# Editing a minibinder against a DprA winged helix protein

The target is a DprA winged helix domain-containing protein from Acidobacteriota.

Target sequence, possibly a single domain: MTPEPTPRNEETLRRVQGEFLEMPGLRLTEPQARRLWGLDHDVCEALLQTLVDANFLFRTRDGAFMRVEQTPLRAGLRARTEKIAAA

Starting binder: SLSPAEEERRWLRYMGGFRFIMRRIRRRRGRGAPFTLADVREAIAEIDDPEVARDALDVADGRPVPPSPALENLRNYVRAARAA

Backbone model:
């Protein structure tokens, strides 16, 4: 369980979630996400884990994060569900 | 081949291009609206980086482009546009 969000972390969480909603098939590793959004490692990992815990994202075998597919009618863009392997 | 630092800079350039495409389509179509492959091609035509634009157009047209993490997101986006 992550710490209770602050107003800034809540805004960042909404932004991150919105980017995944707006970009079908978006796939980012944690370092890529950190660079893209200008986040610290701990903040970025916590936000991504929060979205995984909420079943919004899943971790790929390669250590990337992708949106859990919620609309079967868009199967051509459906992200594969992959189990996360230990590094 | 590219060094790790060069690969990172290339990835950032290509992600910049991909985000530009997304923002351009969002401005034209609105948030969350359906988009077409023509929308993607129009946005690509406005990209300032010739290498990014060339590779993006090859992806959009289904021509072979060497595999790269930077282009994976664009391929997924083009696939969605083709299905729409």
């Amino acid at each position: 369980m992550t710490p209770e969000p602050t107003p800034r972390n809540e805004e960042t969480l909404r932004r991150v979630q919105g980017e995944f909603l707006e970009m079908p098939g978006l796939r980012l590793t944690e370092p890529q996400a950190r660079r893209l959004w200008g986040l610290d490692h701990d903040v970025c990992e916590a936000l991504l884990q929060t979205l995984v815990d909420a079943n919004f994202l899943f971790r790929t075998r390669d250590g990337a994060f992708m949106r859990v597919e919620q609309t079967p009618l868009r199967a051509g863009l459906r992200a594969r569900t992959e189990k996360i392997a230990a590094a | 081949s590219l060094s790790p630092a060069e690969e990172e800079r290339r990835w950032l350039r290509y992600m910049g291009g991909f985000r530009f495409i997304m923002r351009r389509i969002r401005r034209r179509r609105g948030r969350g609206a359906p988009f077409t492959l023509a929308d993607v091609r129009e946005a690509i035509a406005e990209i300032d980086d010739p290498e990014v634009a060339r590779d993006a157009l090859d992806v959009a047209d289904g021509r072979p482009v060497p595999p790269s993490p930077a282009l994976e997101n664009l391929r997924n986006y083009v696939r969605a546009a083709r299905a729409a």

All structures and binding effects described here come from computer prediction, not laboratory measurement.

## Candidate 1

The template, meaning the best design so far, is the starting binder, which has no reliable placement on the target. What does A38D in its helix 2 do?

Prediction: The edit is tolerated, with no real change. The placement remains uncertain, and the template stays.

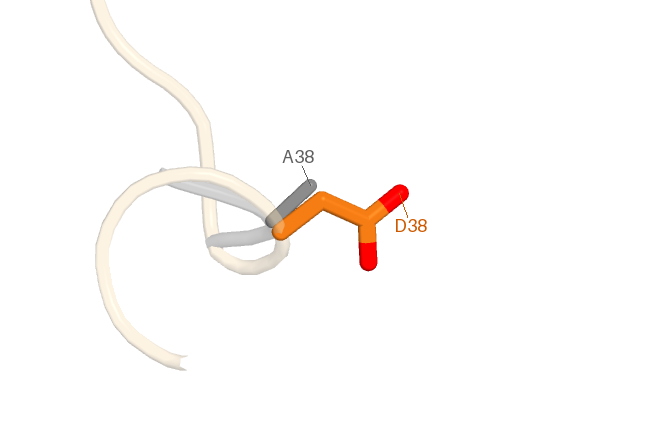
A38D with no target residue nearby and the old binder overlaid on the new pose; close-ups show old side chains gray, new ones orange and target residues blue. These views use one predicted model apiece and draw its polar contacts as dashes; a bond that most other predictions lack is treated as absent in the text.

## Candidate 2

Binder E8, in helix 1, has no trustworthy contacts in this template. How does E8Y fare?

Prediction: Predicted binding is weaker. Tyrosine replaces a charge with a ring, but without a dependable pose, contacts cannot explain the loss.

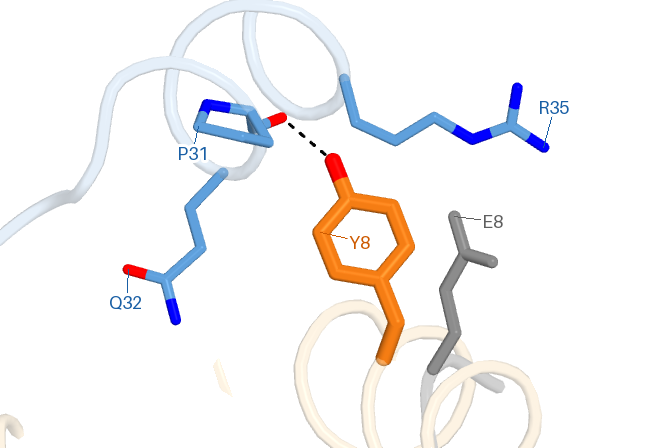
E8Y with target P31, Q32 and R35.

## Candidate 3

What about E8L, which puts an aliphatic side chain at the same position?

Prediction: This candidate is also a poorer predicted binder, again without a settled pose. Both edits remove a negative charge, which may matter.

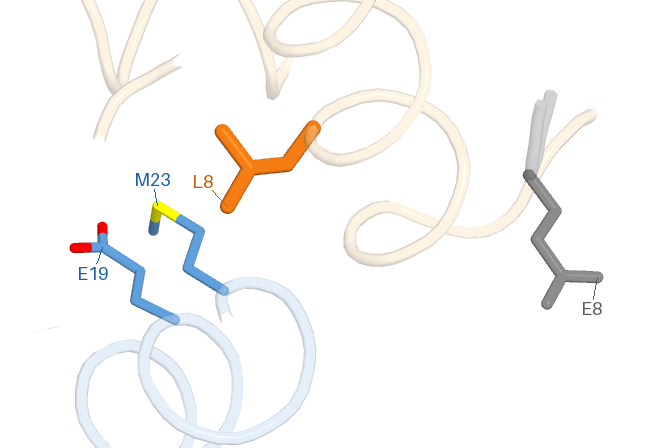
E8L with target E19 and M23, the old binder overlaid on the new pose.

## Candidate 4

Binder L12, in helix 1, likewise has no assignable partners. What follows from L12W?

Prediction: Predicted binding is far stronger, and this becomes the template. A confident pose emerges, with W12 against target Q32, R35 and L36. The broad indole ring probably anchors the binder by covering the leucine and the nonpolar stems of the other two side chains.

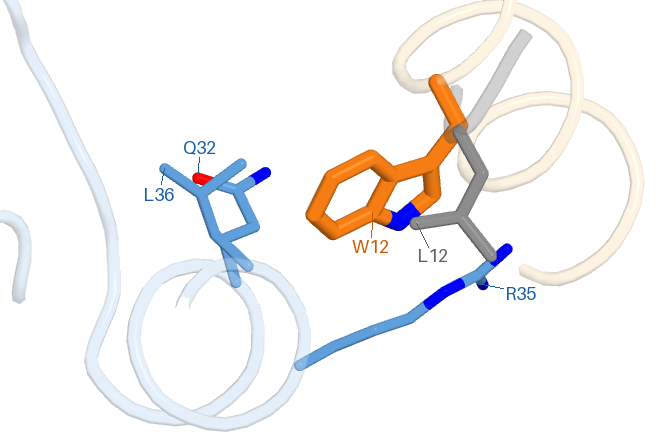
L12W with target Q32, R35 and L36.

## Candidate 5

Binder F20, in helix 1, makes no consistent contact with the target. How does F20D compare?

Prediction: Predicted binding is about the same, so the template stays. Aspartate also has no regular partner, suggesting that this position lies outside the interface.

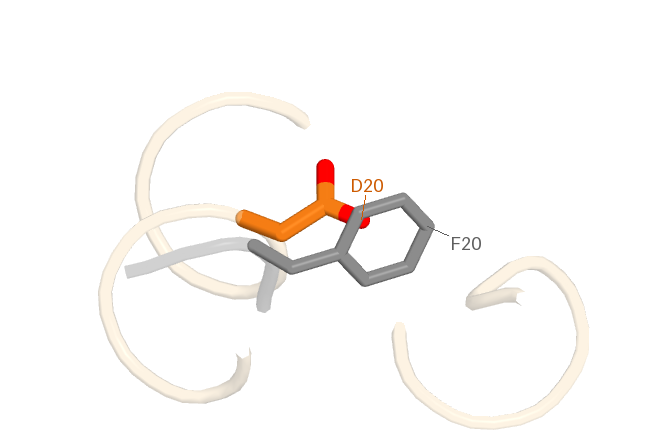
F20D, with no target residue close enough to draw.

## Candidate 6

Binder R31, in a loop, rests against target E22. What is the effect of R31K?

Prediction: The swap is tolerated, without a gain, and is not kept. Lysine only grazes E22, so close packing here seems dispensable, at least while the positive charge remains.

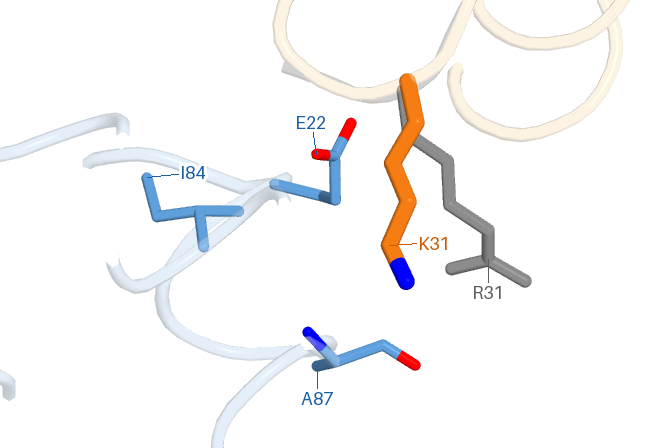
R31K with target E22, I84 and A87, the old binder overlaid on the new pose.

## Candidate 7

Binder W12 lies against target Q32, R35 and L36. What happens with W12T?

Prediction: The edit is predicted to be severely damaging, and the pose becomes unreliable. Threonine, like the original leucine, is presumably too small to span this patch.

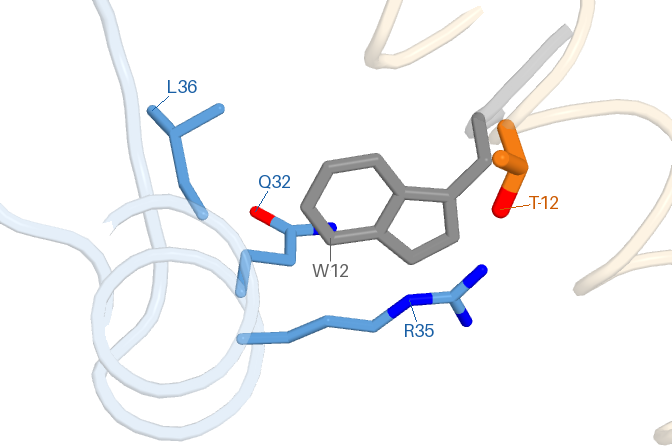
W12T overlaid on the template's pose, with target Q32, R35 and L36.

## Candidate 8

Binder N76, in helix 4, sits against target G25 and hydrogen bonds to its backbone. How does N76W fare?

Prediction: The result is a far poorer predicted binder with no dependable placement. Tryptophan probably cannot reproduce the small amide's hydrogen bond, and may crowd the target loop.

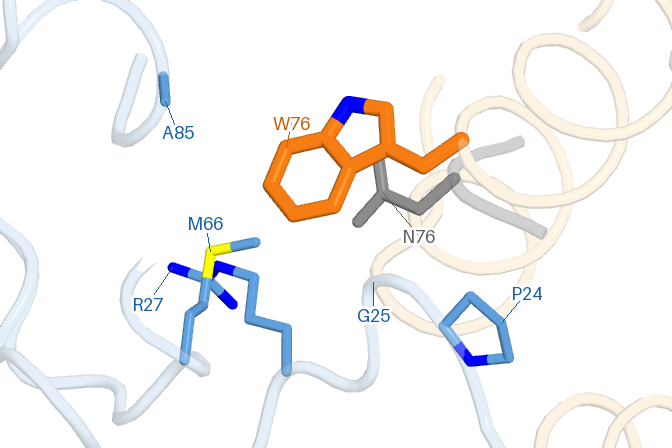
N76W overlaid on the template's pose, with target P24, G25, R27, M66 and A85.

## Candidate 9

In the current template, binder E8 forms a salt bridge with target R35. What does E8N do?

Prediction: Predicted binding weakens. Neutral asparagine hardly reaches R35 and cannot form the bridge. Lost charge pairing could also explain the tyrosine and leucine results, although those poses were uncertain.

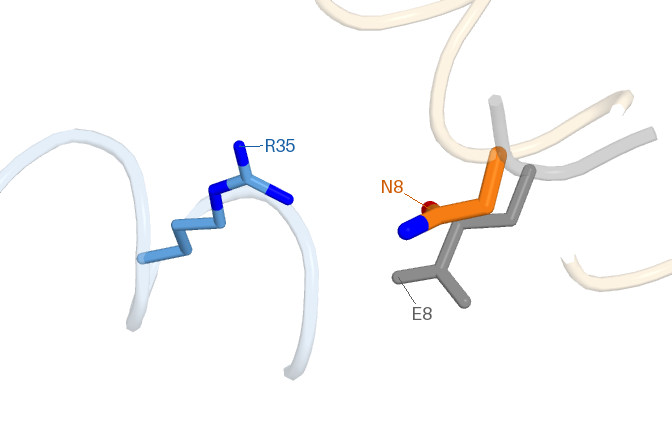
E8N with target R35.

## Candidate 10

Binder Y77, in helix 4, leans on target P24. What comes of Y77L?

Prediction: The edit is predicted to be advantageous and joins the template. Leucine only brushes P24, while binder F18 gains packing with target L26, and binder M22 with P24. Binder R19 loses its salt bridge to target E19, and binder A80 its contact with P24. The smaller side chain may let helix 1 settle more snugly against the target loop.

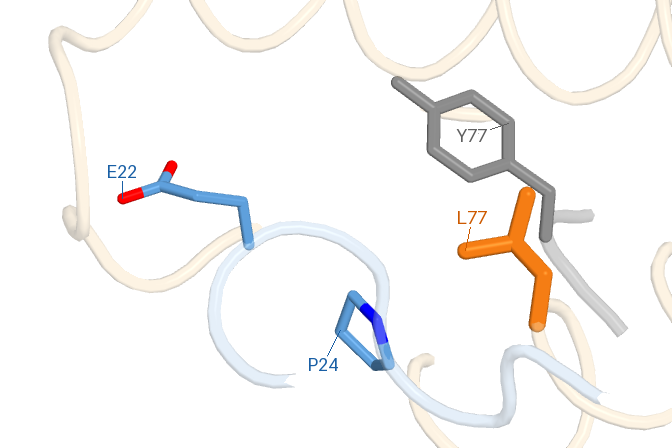
Y77L with target E22 and P24.

## Candidate 11

Binder N73, in helix 4, touches target L26 and R27 and hydrogen bonds to the R27 backbone. How does N73F compare?

Prediction: Predicted binding is much weaker, and no reliable pose remains. Phenylalanine's side chain cannot make that hydrogen bond, and its ring probably fits poorly so near the target backbone.

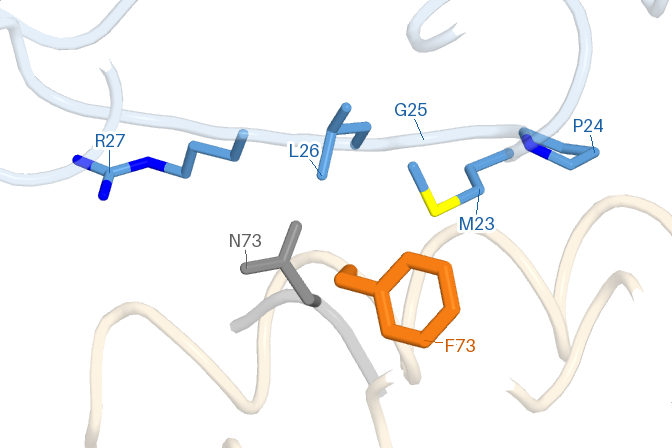
N73F overlaid on the template's pose, with target M23, P24, G25, L26 and R27.

## Candidate 12

Binder L77 makes only glancing contact with target P24. What is the effect of L77F?

Prediction: This is a poorer predicted binder, even though phenylalanine restores packing on P24. Both aromatic residues trail leucine here, suggesting that a ring hinders the fit of the surrounding interface.

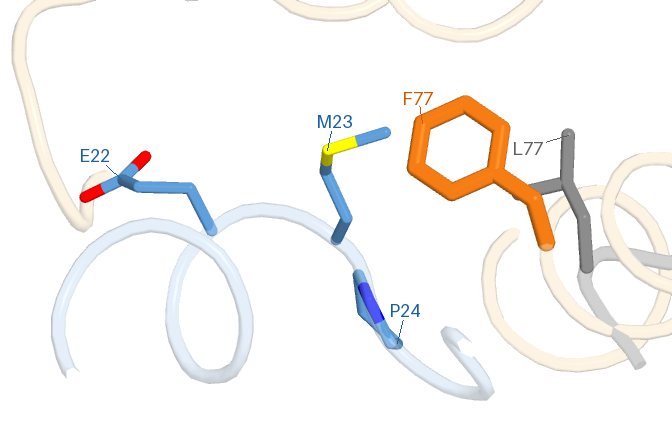
L77F with target E22, M23 and P24.

## Candidate 13

Binder M15, in helix 1, lightly touches target L26 and L28. What follows from M15F?

Prediction: The candidate is a better predicted binder and becomes the template. F15 packs against target L26, L28 and L36, although binder N73 loses its contact with L26. The rigid ring likely fills this leucine-lined patch more fully than flexible methionine does.

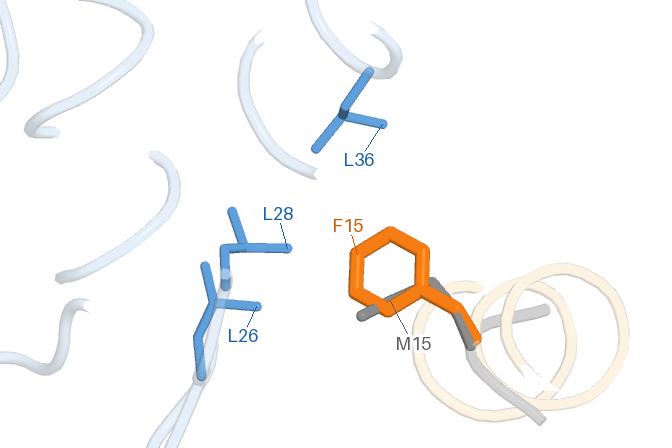
M15F with target L26, L28 and L36.

## Candidate 14

Binder I21, in helix 1, has no regular partner on the target. What does I21A do?

Prediction: The edit is predicted to be highly damaging. Alanine has no regular partner either, but contacts shift elsewhere. Binder E8 loses its salt bridge to target R35, while binder F15 and F18 lose their packing on target L28 and L26, respectively. In exchange, binder R19 bridges to target E19 and binder L77 packs on target P24. Isoleucine may support the binder's own fold, holding helix 1 in position.

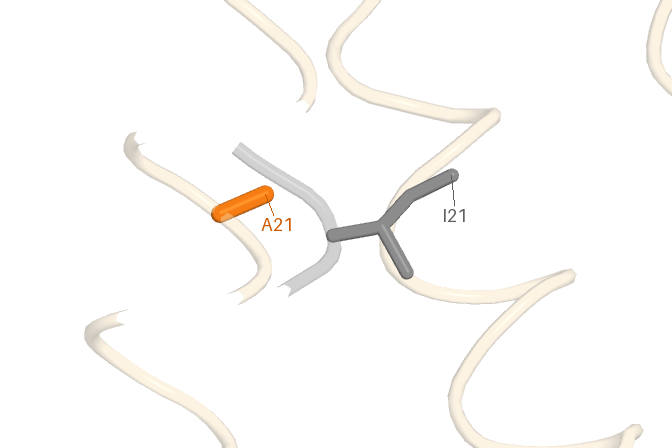
I21A, with no target residue close enough to draw.

## Candidate 15

Binder Y14, also in helix 1, makes no lasting target contact. How does Y14H fare?

Prediction: Predicted binding is essentially unchanged, and the template stays. Histidine does not engage the target either, which probably explains the indifference.

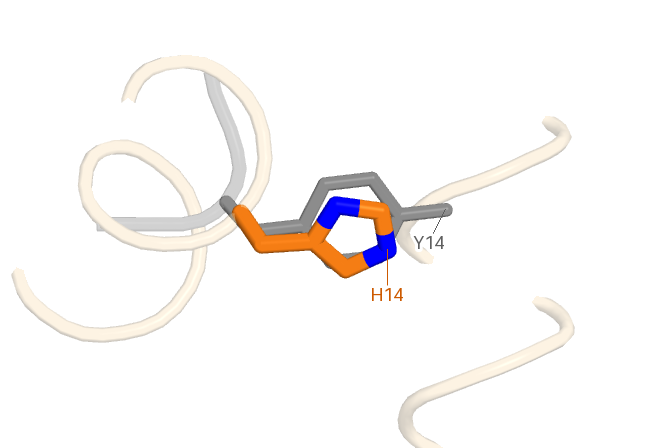
Y14H, with no target residue close enough to draw.

## Candidate 16

Binder W11, in helix 1, packs against target L28 and Q32. What happens with W11F?

Prediction: The edit is tolerated but offers no advantage, so it is not kept. Phenylalanine retains Q32 and loses L28. That loss may cost little because binder F15 also covers L28 in the template.

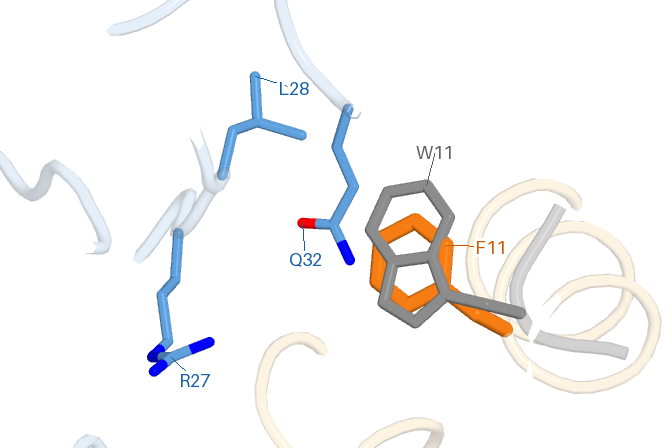
W11F with target R27, L28 and Q32.

## The best design

Candidate 13 is the best overall, carrying L12W, Y77L and M15F. It has a confidently modelled interface and is a far better predicted binder than the starting design.

Final binder: SLSPAEEERRWWRYFGGFRFIMRRIRRRRGRGAPFTLADVREAIAEIDDPEVARDALDVADGRPVPPSPALENLRNLVRAARAA

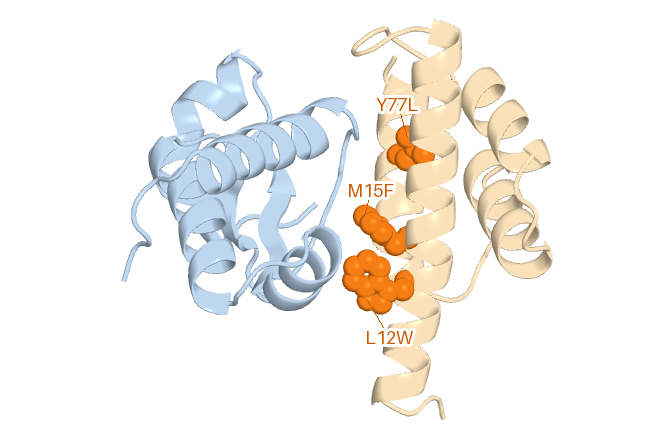
The final complex, with the target pale blue, the binder pale orange and side chains that differ from the start as orange spheres.

## What this target wants

The predictions favor aromatic residues along binder helix 1, covering the target's leucine-rich surface. W12 lies across target Q32, R35 and L36, and F15 meets target L26, L28 and L36. Binder position 11 accepts tryptophan or phenylalanine, and a negative charge at binder position 8 pairs with target R35.

Along the target loop, the predictions favor small polar side chains: binder N73 and N76 hydrogen bond to the backbones of target R27 and G25, respectively. Leucine is preferred at binder position 77. Untested binder residues complete the interface: F18, M22 and F35 pack around target M23, P24 and L26, R26 meets target E22, and E72 forms a salt bridge with target R27.

On the binder, the predictions argue against aromatic rings at positions 73, 76 and 77, smaller side chains at 12, and loss of the charge at 8. They also favor keeping I21, whose importance appears to be indirect.